Researcher: A phenylalanine on a strand of the target meets both helices of our minibinder. The target is a response regulatory domain-containing protein from Bdellovibrio.

Target sequence: MDTSLALENQITSAVLSNMMLDTEPYRFLIVEDDMGQWPLWENIIRSAFPNAHIDWETSEAGAEALLRHSFHTEKPYDLVISDVFLDGEDTGIDLWSRYGEVSDHFVFVSSMSLSNFDALVHSARNTTDNLPFYLQKPLQVQKCKEIIQALL

Starting binder: QSLEAIRATRKVIRYLTKIERLITAFVSVSESSDDDDDDDDDDDDDDDYEEFGDSSDSNEEVALLILENILRYFKWIIEEIKKLIEELQ

Here is the predicted structure of the unmutated complex.
């Protein structure tokens, strides 16, 4: 009985399973003008998806450039998380209305009530069918983690 | 036209797919709350004042957020169906 061969077969099978089942890491874009919040988002995302690819922006214009790049390179973001109000003239709603179809999921974070947020989204929705999920501040790590895992 | 009907149908399917994922998440979060109910003896939460009981309140808040978003998606589906019905006239 060749235990060395059996062990090598087990290791080979495990490696092949990882290669065959292993998909590219989830790709996140975080659009948040308060950079003090970036470590919070990294903690949330990494606790659920340790290998995640995370890109960061503070403005609609910066996020727009990354979304255009993701479209041209055919590496779309799996989840965009955005504040409603950002640095610069344009909002996260403007980003979503223009580029909502470039990513599978949009999540908005804001202090507004859900009804006020929904009214704002409804007024802009004719440009995209990718309805966003809403998270009302204050944020809690476990809540955000569970939501992100549920959306993906 | 038939293109408009196809587009409306794809929107409804996309929204229903998102709802399915949210329902799964809602059930998962609600089952965690049920486990908390199983533990009246889990007055340990009272003993764990330092943790401020956020985990129980947190689960209920997540479930409500998920449910509210599910209801938003149903409202959008209804609007698409109304548009489709109007186009059939």
């Amino acid at each position: 009985m060749d235990t060395s061969l059996a062990l090598e077969n087990q290791i080979t099978s495990a490696v092949l399973s990882n290669m065959m089942l292993d998909t590219e890491p989830y790709r996140f874009l975080i659009v948040e003008d308060d950079m003090g919040q970036w470590p919070l988002w990294e903690n949330i995302i990494r606790s659920a998806f340790p290998n995640a690819h995370i890109d960061w922006e503070t403005s609609e214009a910066g996020a727009e450039a990354l979304l255009r790049h993701s479209f041209h390179t055919e590496k779309p973001y799996d989840l965009v998380i955005s504040d409603v109000f950002l640095d610069g003239e344009d909002t996260g709603i403007d980003l979503w209305s223009r580029y909502g179809e470039v990513s599978d999921h949009f999540v908005f974070v804001s202090s507004m009530s859900l009804s006020n947020f929904d009214a704002l989204v409804h007024s802009a929705r004719n440009t995209t069918d990718n309805l966003p999920f809403y998270l009302q501040k204050p944020l809690q790590v476990q809540k955000c983690k569970e939501i992100i895992q549920a959306l993906l | 036209q038939s293109l408009e009907a196809i587009r409306a149908t794809r929107k409804v399917i996309r929204y229903l797919t998102k709802i399915e994922r949210l329902i799964t998440a809602f059930v998962s979060v609600s089952e965690s709350s049920d486990d908390d109910d199983d533990d009246d003896d889990d007055d340990d939460d009272d003993d764990d004042y330092e943790e401020f009981g956020d985990s129980s309140d947190s689960n209920e808040e997540v479930a409500l957020l998920i449910l509210e978003n599910i209801l938003r998606y149903f409202k959008w589906i209804i609007e698409e169906i109304k548009k489709l019905i109007e186009e059939l006239q």

Modeller: That is F133. Here, residues numbered above 100 are the target's, and the rest are the binder's. All structures and outcomes are computed, with no experimental confirmation.

Researcher: K11 rests on D129. R72 lies against L114, forms a salt bridge with D118 and hydrogen-bonds to the P132 backbone. If we introduce K to N at position 11 and R to H at position 72, should we expect improvement?

Modeller: No, expect no meaningful change, so the start remains the running best. N11 hydrogen-bonds to D129 and H72 to D118, perhaps compensating for the lost salt bridge and backbone bond.

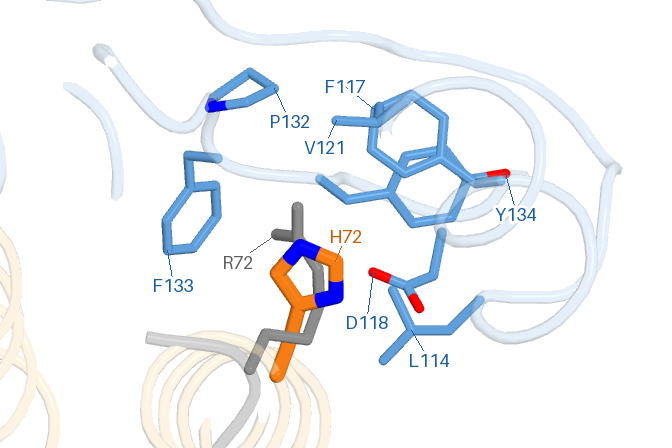
R to H at position 72 near target L114, D118 and P132, with the old side chain gray, the new one orange and target residues blue. Throughout, dashed lines are the polar contacts of just the one model drawn; the text goes by what most predictions agree on, which may be fewer bonds.

Researcher: K18 hydrogen-bonds to N130 and the D104 backbone, while V29 grazes E146. Are K to I at position 18 and V to T at position 29 bad news?

Modeller: Yes, predicted binding suffers, and the binder's placement becomes uncertain. Isoleucine cannot make lysine's side-chain hydrogen bonds, though either substitution could be responsible.

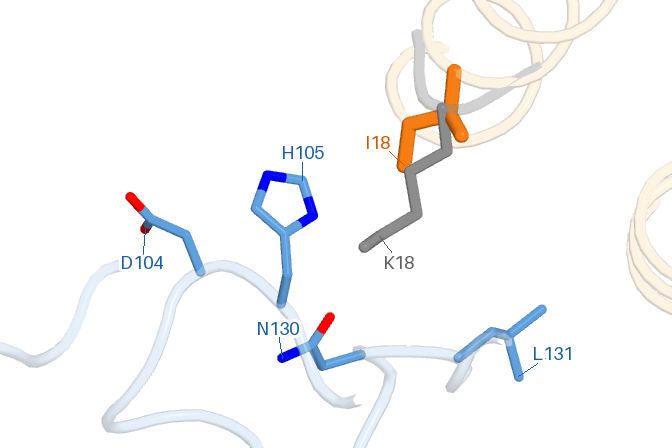
K to I at position 18, laid onto the earlier pose near target D104 and N130.

Researcher: R21 hydrogen-bonds to H105 and the L151 backbone, and E51 has no steady contact. Tell me plainly whether R to H at position 21 with E to A at position 51 helps or harms.

Modeller: It helps in the prediction and becomes the running best. H21 keeps the backbone bond and settles against H105 and L151, where a compact ring may fit well. A51 stays off the target, but its share cannot be separated.

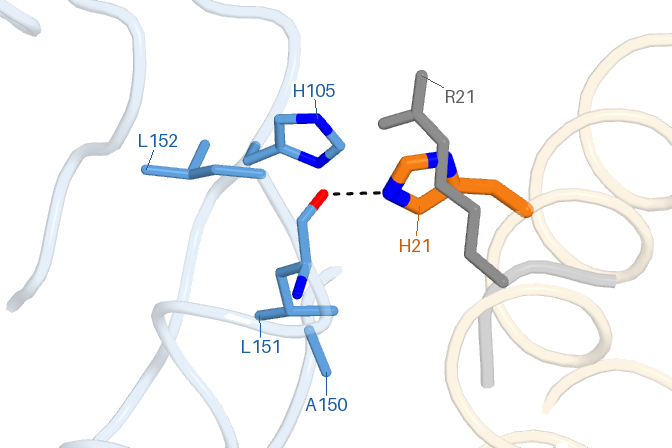
R to H at position 21 near target H105 and L151.

Researcher: N69 sits on F133 and hydrogen-bonds to the Y134 backbone. Is N to E at position 69 neutral?

Modeller: No, it is predicted to be highly detrimental, with no reliable pose. Asparagine's short amide probably suits the strand's edge, whereas glutamate is longer, charged and unable to donate a hydrogen bond.

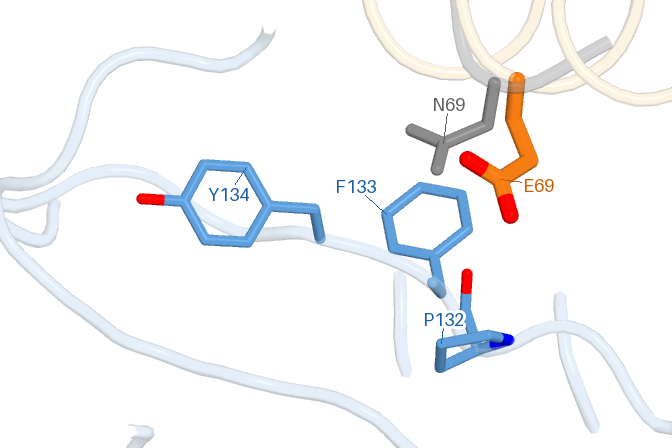
N to E at position 69 near target F133 and Y134.

Researcher: S58 brushes Q142 and E146, and N69 holds the strand. Is binding worse or better with S to H at position 58 and N to M at position 69?

Modeller: Worse, as modelled, with no clear placement. Methionine could cover F133 but lacks the amide for the backbone bond. H58 may also contribute.

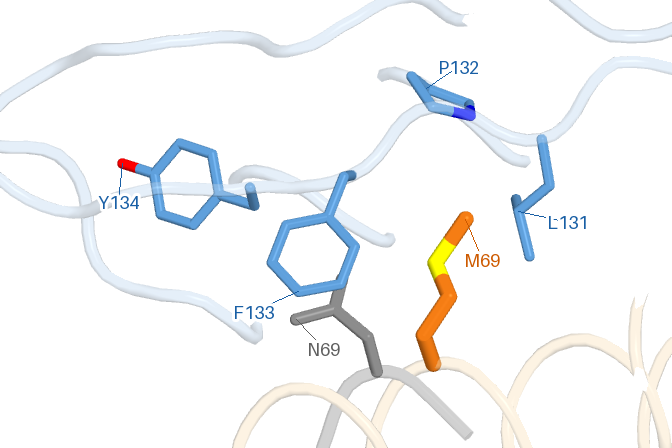
N to M at position 69 near target F133 and Y134.

Researcher: L65 touches I147, and W76 spreads across D118, V121, H122, R125 and L131. Should we expect improvement from L to Q at position 65 and W to L at position 76?

Modeller: No, expect a steep decline and no dependable pose. Leucine probably cannot cover the patch that tryptophan's broad ring does, although Q65 may share the blame.

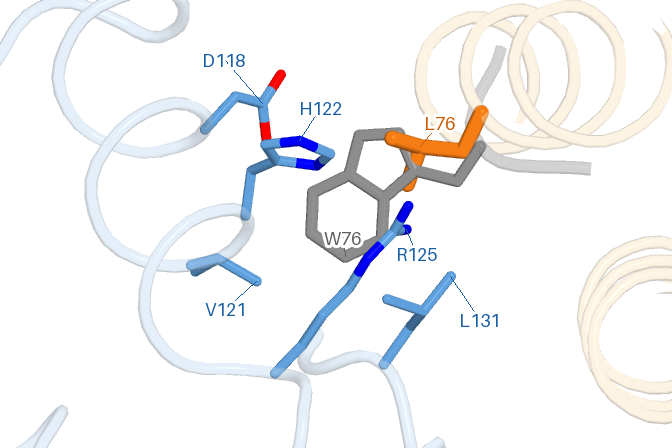
W to L at position 76 near target V121, H122, R125 and L131.

Researcher: E61 forms a salt bridge with K143. Y73 lies against L131 and P132 and hydrogen-bonds to their backbone. Do E to Y at position 61 and Y to N at position 73 spell trouble?

Modeller: Yes, predicted binding suffers badly, and no convincing pose emerges. Asparagine likely falls short of the loop that tyrosine reaches, and Y61 gives up the charge pairing.

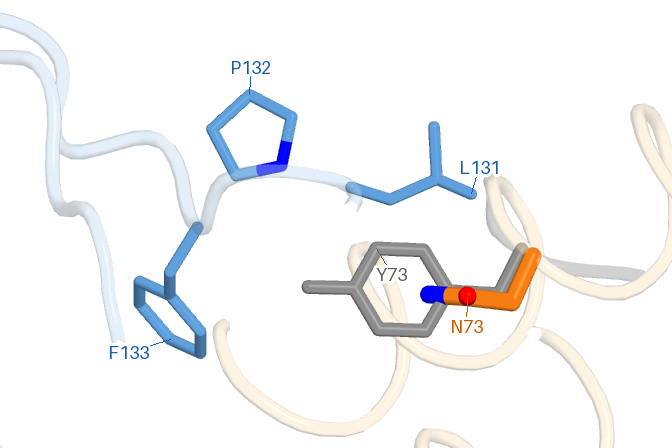
Y to N at position 73 near target L131 and P132.

Researcher: K83 sits close to R125, another positive charge. Does K to A at position 83 help or harm?

Modeller: Neither, really, in the prediction, so K83 stays. Alanine makes no lasting contact, and the repulsion it removes was probably mild.

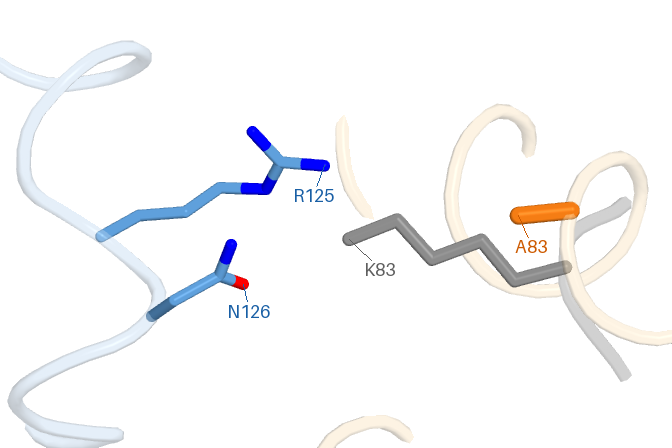
K to A at position 83 near target R125 and N126.

Researcher: N69 bonds to the Y134 backbone, and Y73 to that of L131 and P132. Is N to V at position 69 with Y to N at position 73 a neutral change?

Modeller: No, the modelled decline is large, and the pose is unresolved. Removing neighboring backbone anchors together is a plausible cause.

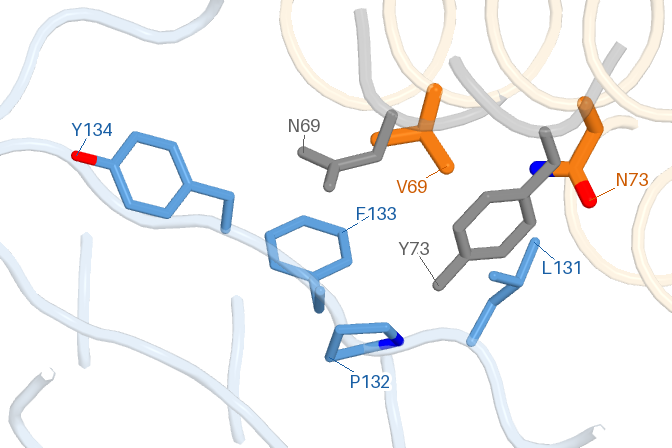
N to V at position 69 and Y to N at position 73, laid onto the earlier pose near target L131 through Y134.

Researcher: K11 now hydrogen-bonds to N126 and the R125 backbone, and pairs with D129. Is binding worse or better with K to R at position 11?

Modeller: Predicted to be better, making this the running best. R11 keeps the salt bridge and packs against D129, which its broad guanidinium may suit. Those hydrogen bonds and the salt bridge from E79 to R125 disappear, so contacts only partly explain the gain.

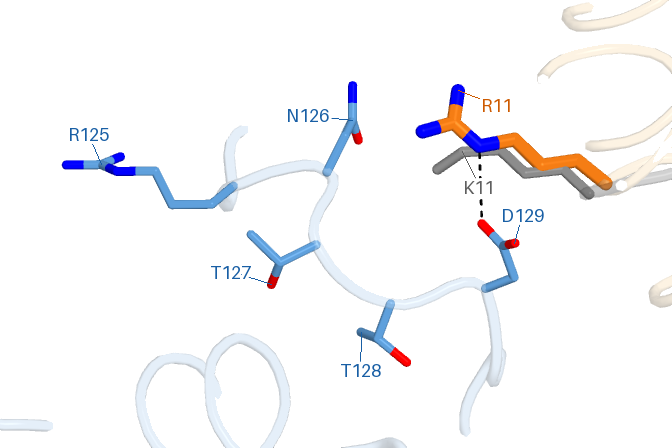
K to R at position 11 near target R125, N126 and D129.

Researcher: E68 rests against L114. If we introduce E to K at position 68, should the binder improve?

Modeller: No, expect a decline. K68 hardly reaches L114, and R10 loses a salt bridge with D129. Despite new contacts elsewhere, the charge reversal may unsettle the fit.

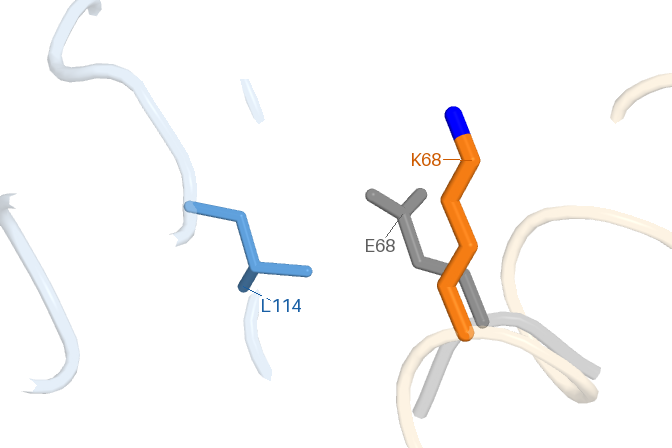
E to K at position 68 near target L114.

Researcher: L3 has no steady contact, and S58 now hydrogen-bonds to E146. Are L to E at position 3 and S to T at position 58 bad news?

Modeller: Yes, computed binding drops. T58 trades that bond for packing against Q142 and K143, E3 stays clear of the target, and R10's bridge to D129 goes. Which substitution matters is unclear.

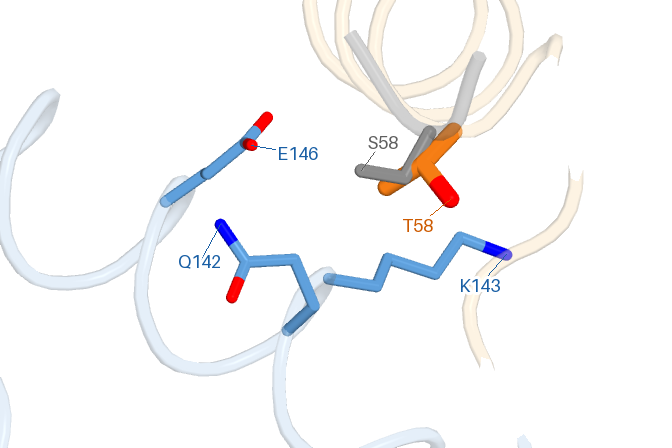
S to T at position 58 near target Q142, K143 and E146.

Researcher: S58 bonds to E146, and L65 now only skims F133, L135 and I147. Does S to T at position 58 with L to T at position 65 help or harm?

Modeller: It helps, by prediction, and both enter the running best. T58 touches Q142. T65 nestles against F133, K143 and I147 and hydrogen-bonds to K143, while E61 loses its bridge there. Threonine's methyl and hydroxyl seem suited to this mixed surface, though T65 never appears alone.

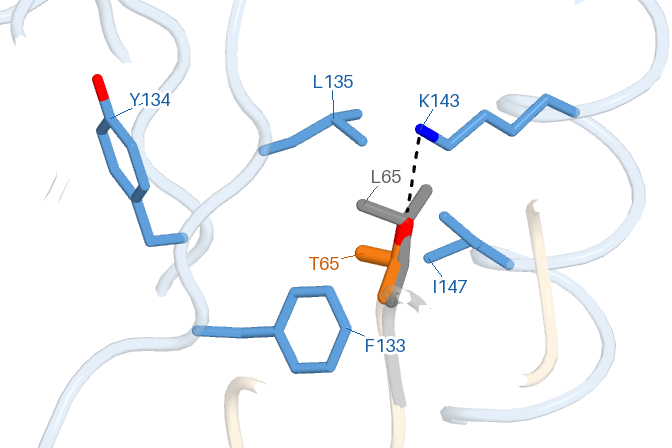
L to T at position 65 near target F133, K143 and I147.

Researcher: R11 pairs with D129, and A25 rests on A150. Are R to D at position 11 and A to P at position 25 neutral?

Modeller: No, they are predicted to be very damaging. D11 puts a negative charge beside D129, and P25 loses A150. Charge repulsion and a proline-distorted helix could both contribute.

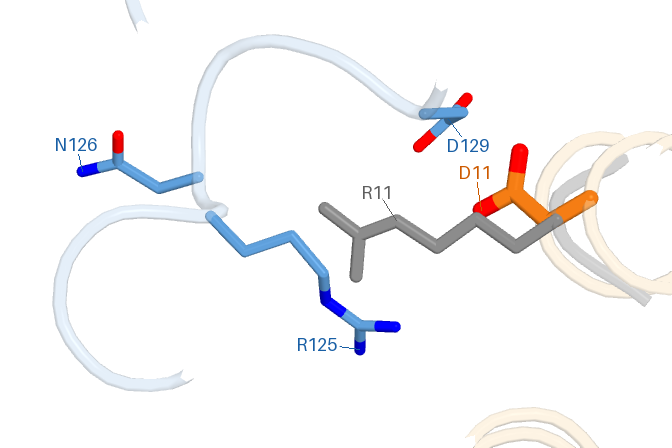
R to D at position 11 near target R125 and D129.

Researcher: Neither R7 nor S55 steadily touches the target. Is binding worse or better with R to K at position 7 and S to Y at position 55?

Modeller: Neither: predicted binding is about unchanged, and the running best stands. The new side chains also stay off the target, which probably explains it.

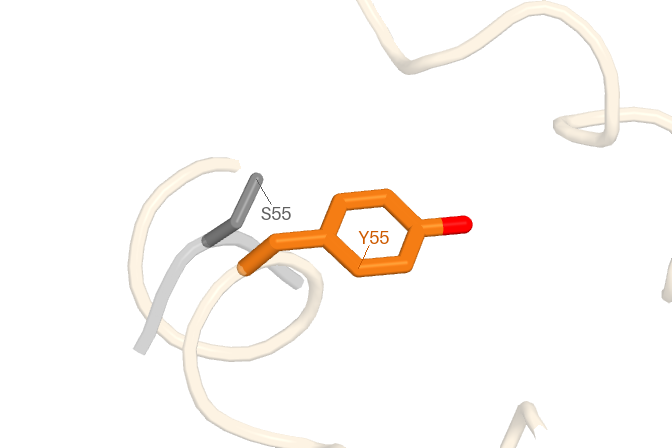
S to Y at position 55, with no target residue close enough to draw.

Researcher: E61 now hydrogen-bonds to Q140, and N69 still meets F133 and Y134. Should we expect improvement from E to D at position 61 and N to R at position 69?

Modeller: No, expect a sharp decline, without a trustworthy pose. Arginine can donate hydrogen bonds but is probably too long here, and the shorter D61 may miss Q140.

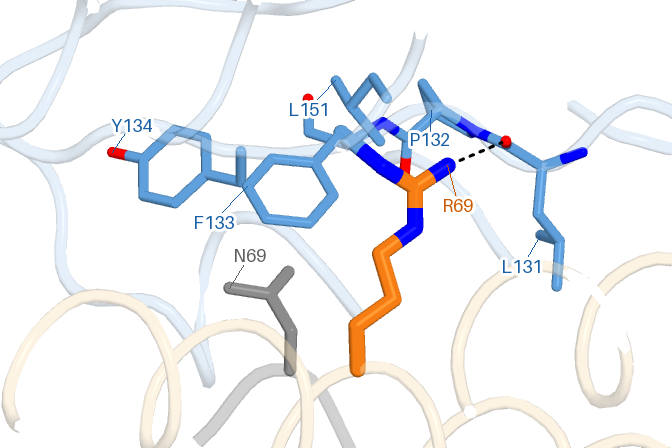
N to R at position 69 near target F133 and Y134.

Researcher: Which design is best overall?

Modeller: The one carrying R11, H21, A51, T58 and T65. Its predicted binding is far better than the start's, and its modelled interface is confident.

Final binder: QSLEAIRATRRVIRYLTKIEHLITAFVSVSESSDDDDDDDDDDDDDDDYEAFGDSSDTNEEVALTILENILRYFKWIIEEIKKLIEELQ

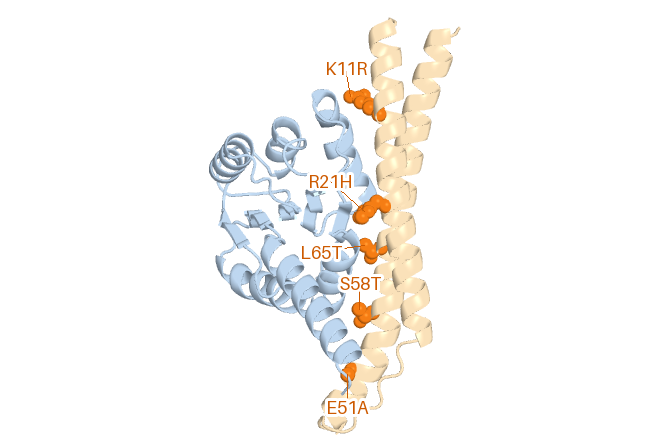
The final complex, with the target pale blue, the binder pale orange and side chains that differ from the start as orange spheres.

Researcher: What does this target want from a binder?

Modeller: The predictions favor a short amide at position 69, against F133 and the Y134 backbone, since every design replacing N69 fares worse. They favor arginine at position 11 facing D129. On evidence from paired substitutions, they also favor aromatic Y73 and W76 around L131, lysine at 18 reaching D104 and N130, histidine at 21 beside L151, and threonine at 65 between F133 and K143. They argue against lysine at 68, and against combining an acid facing D129 with proline in the first helix.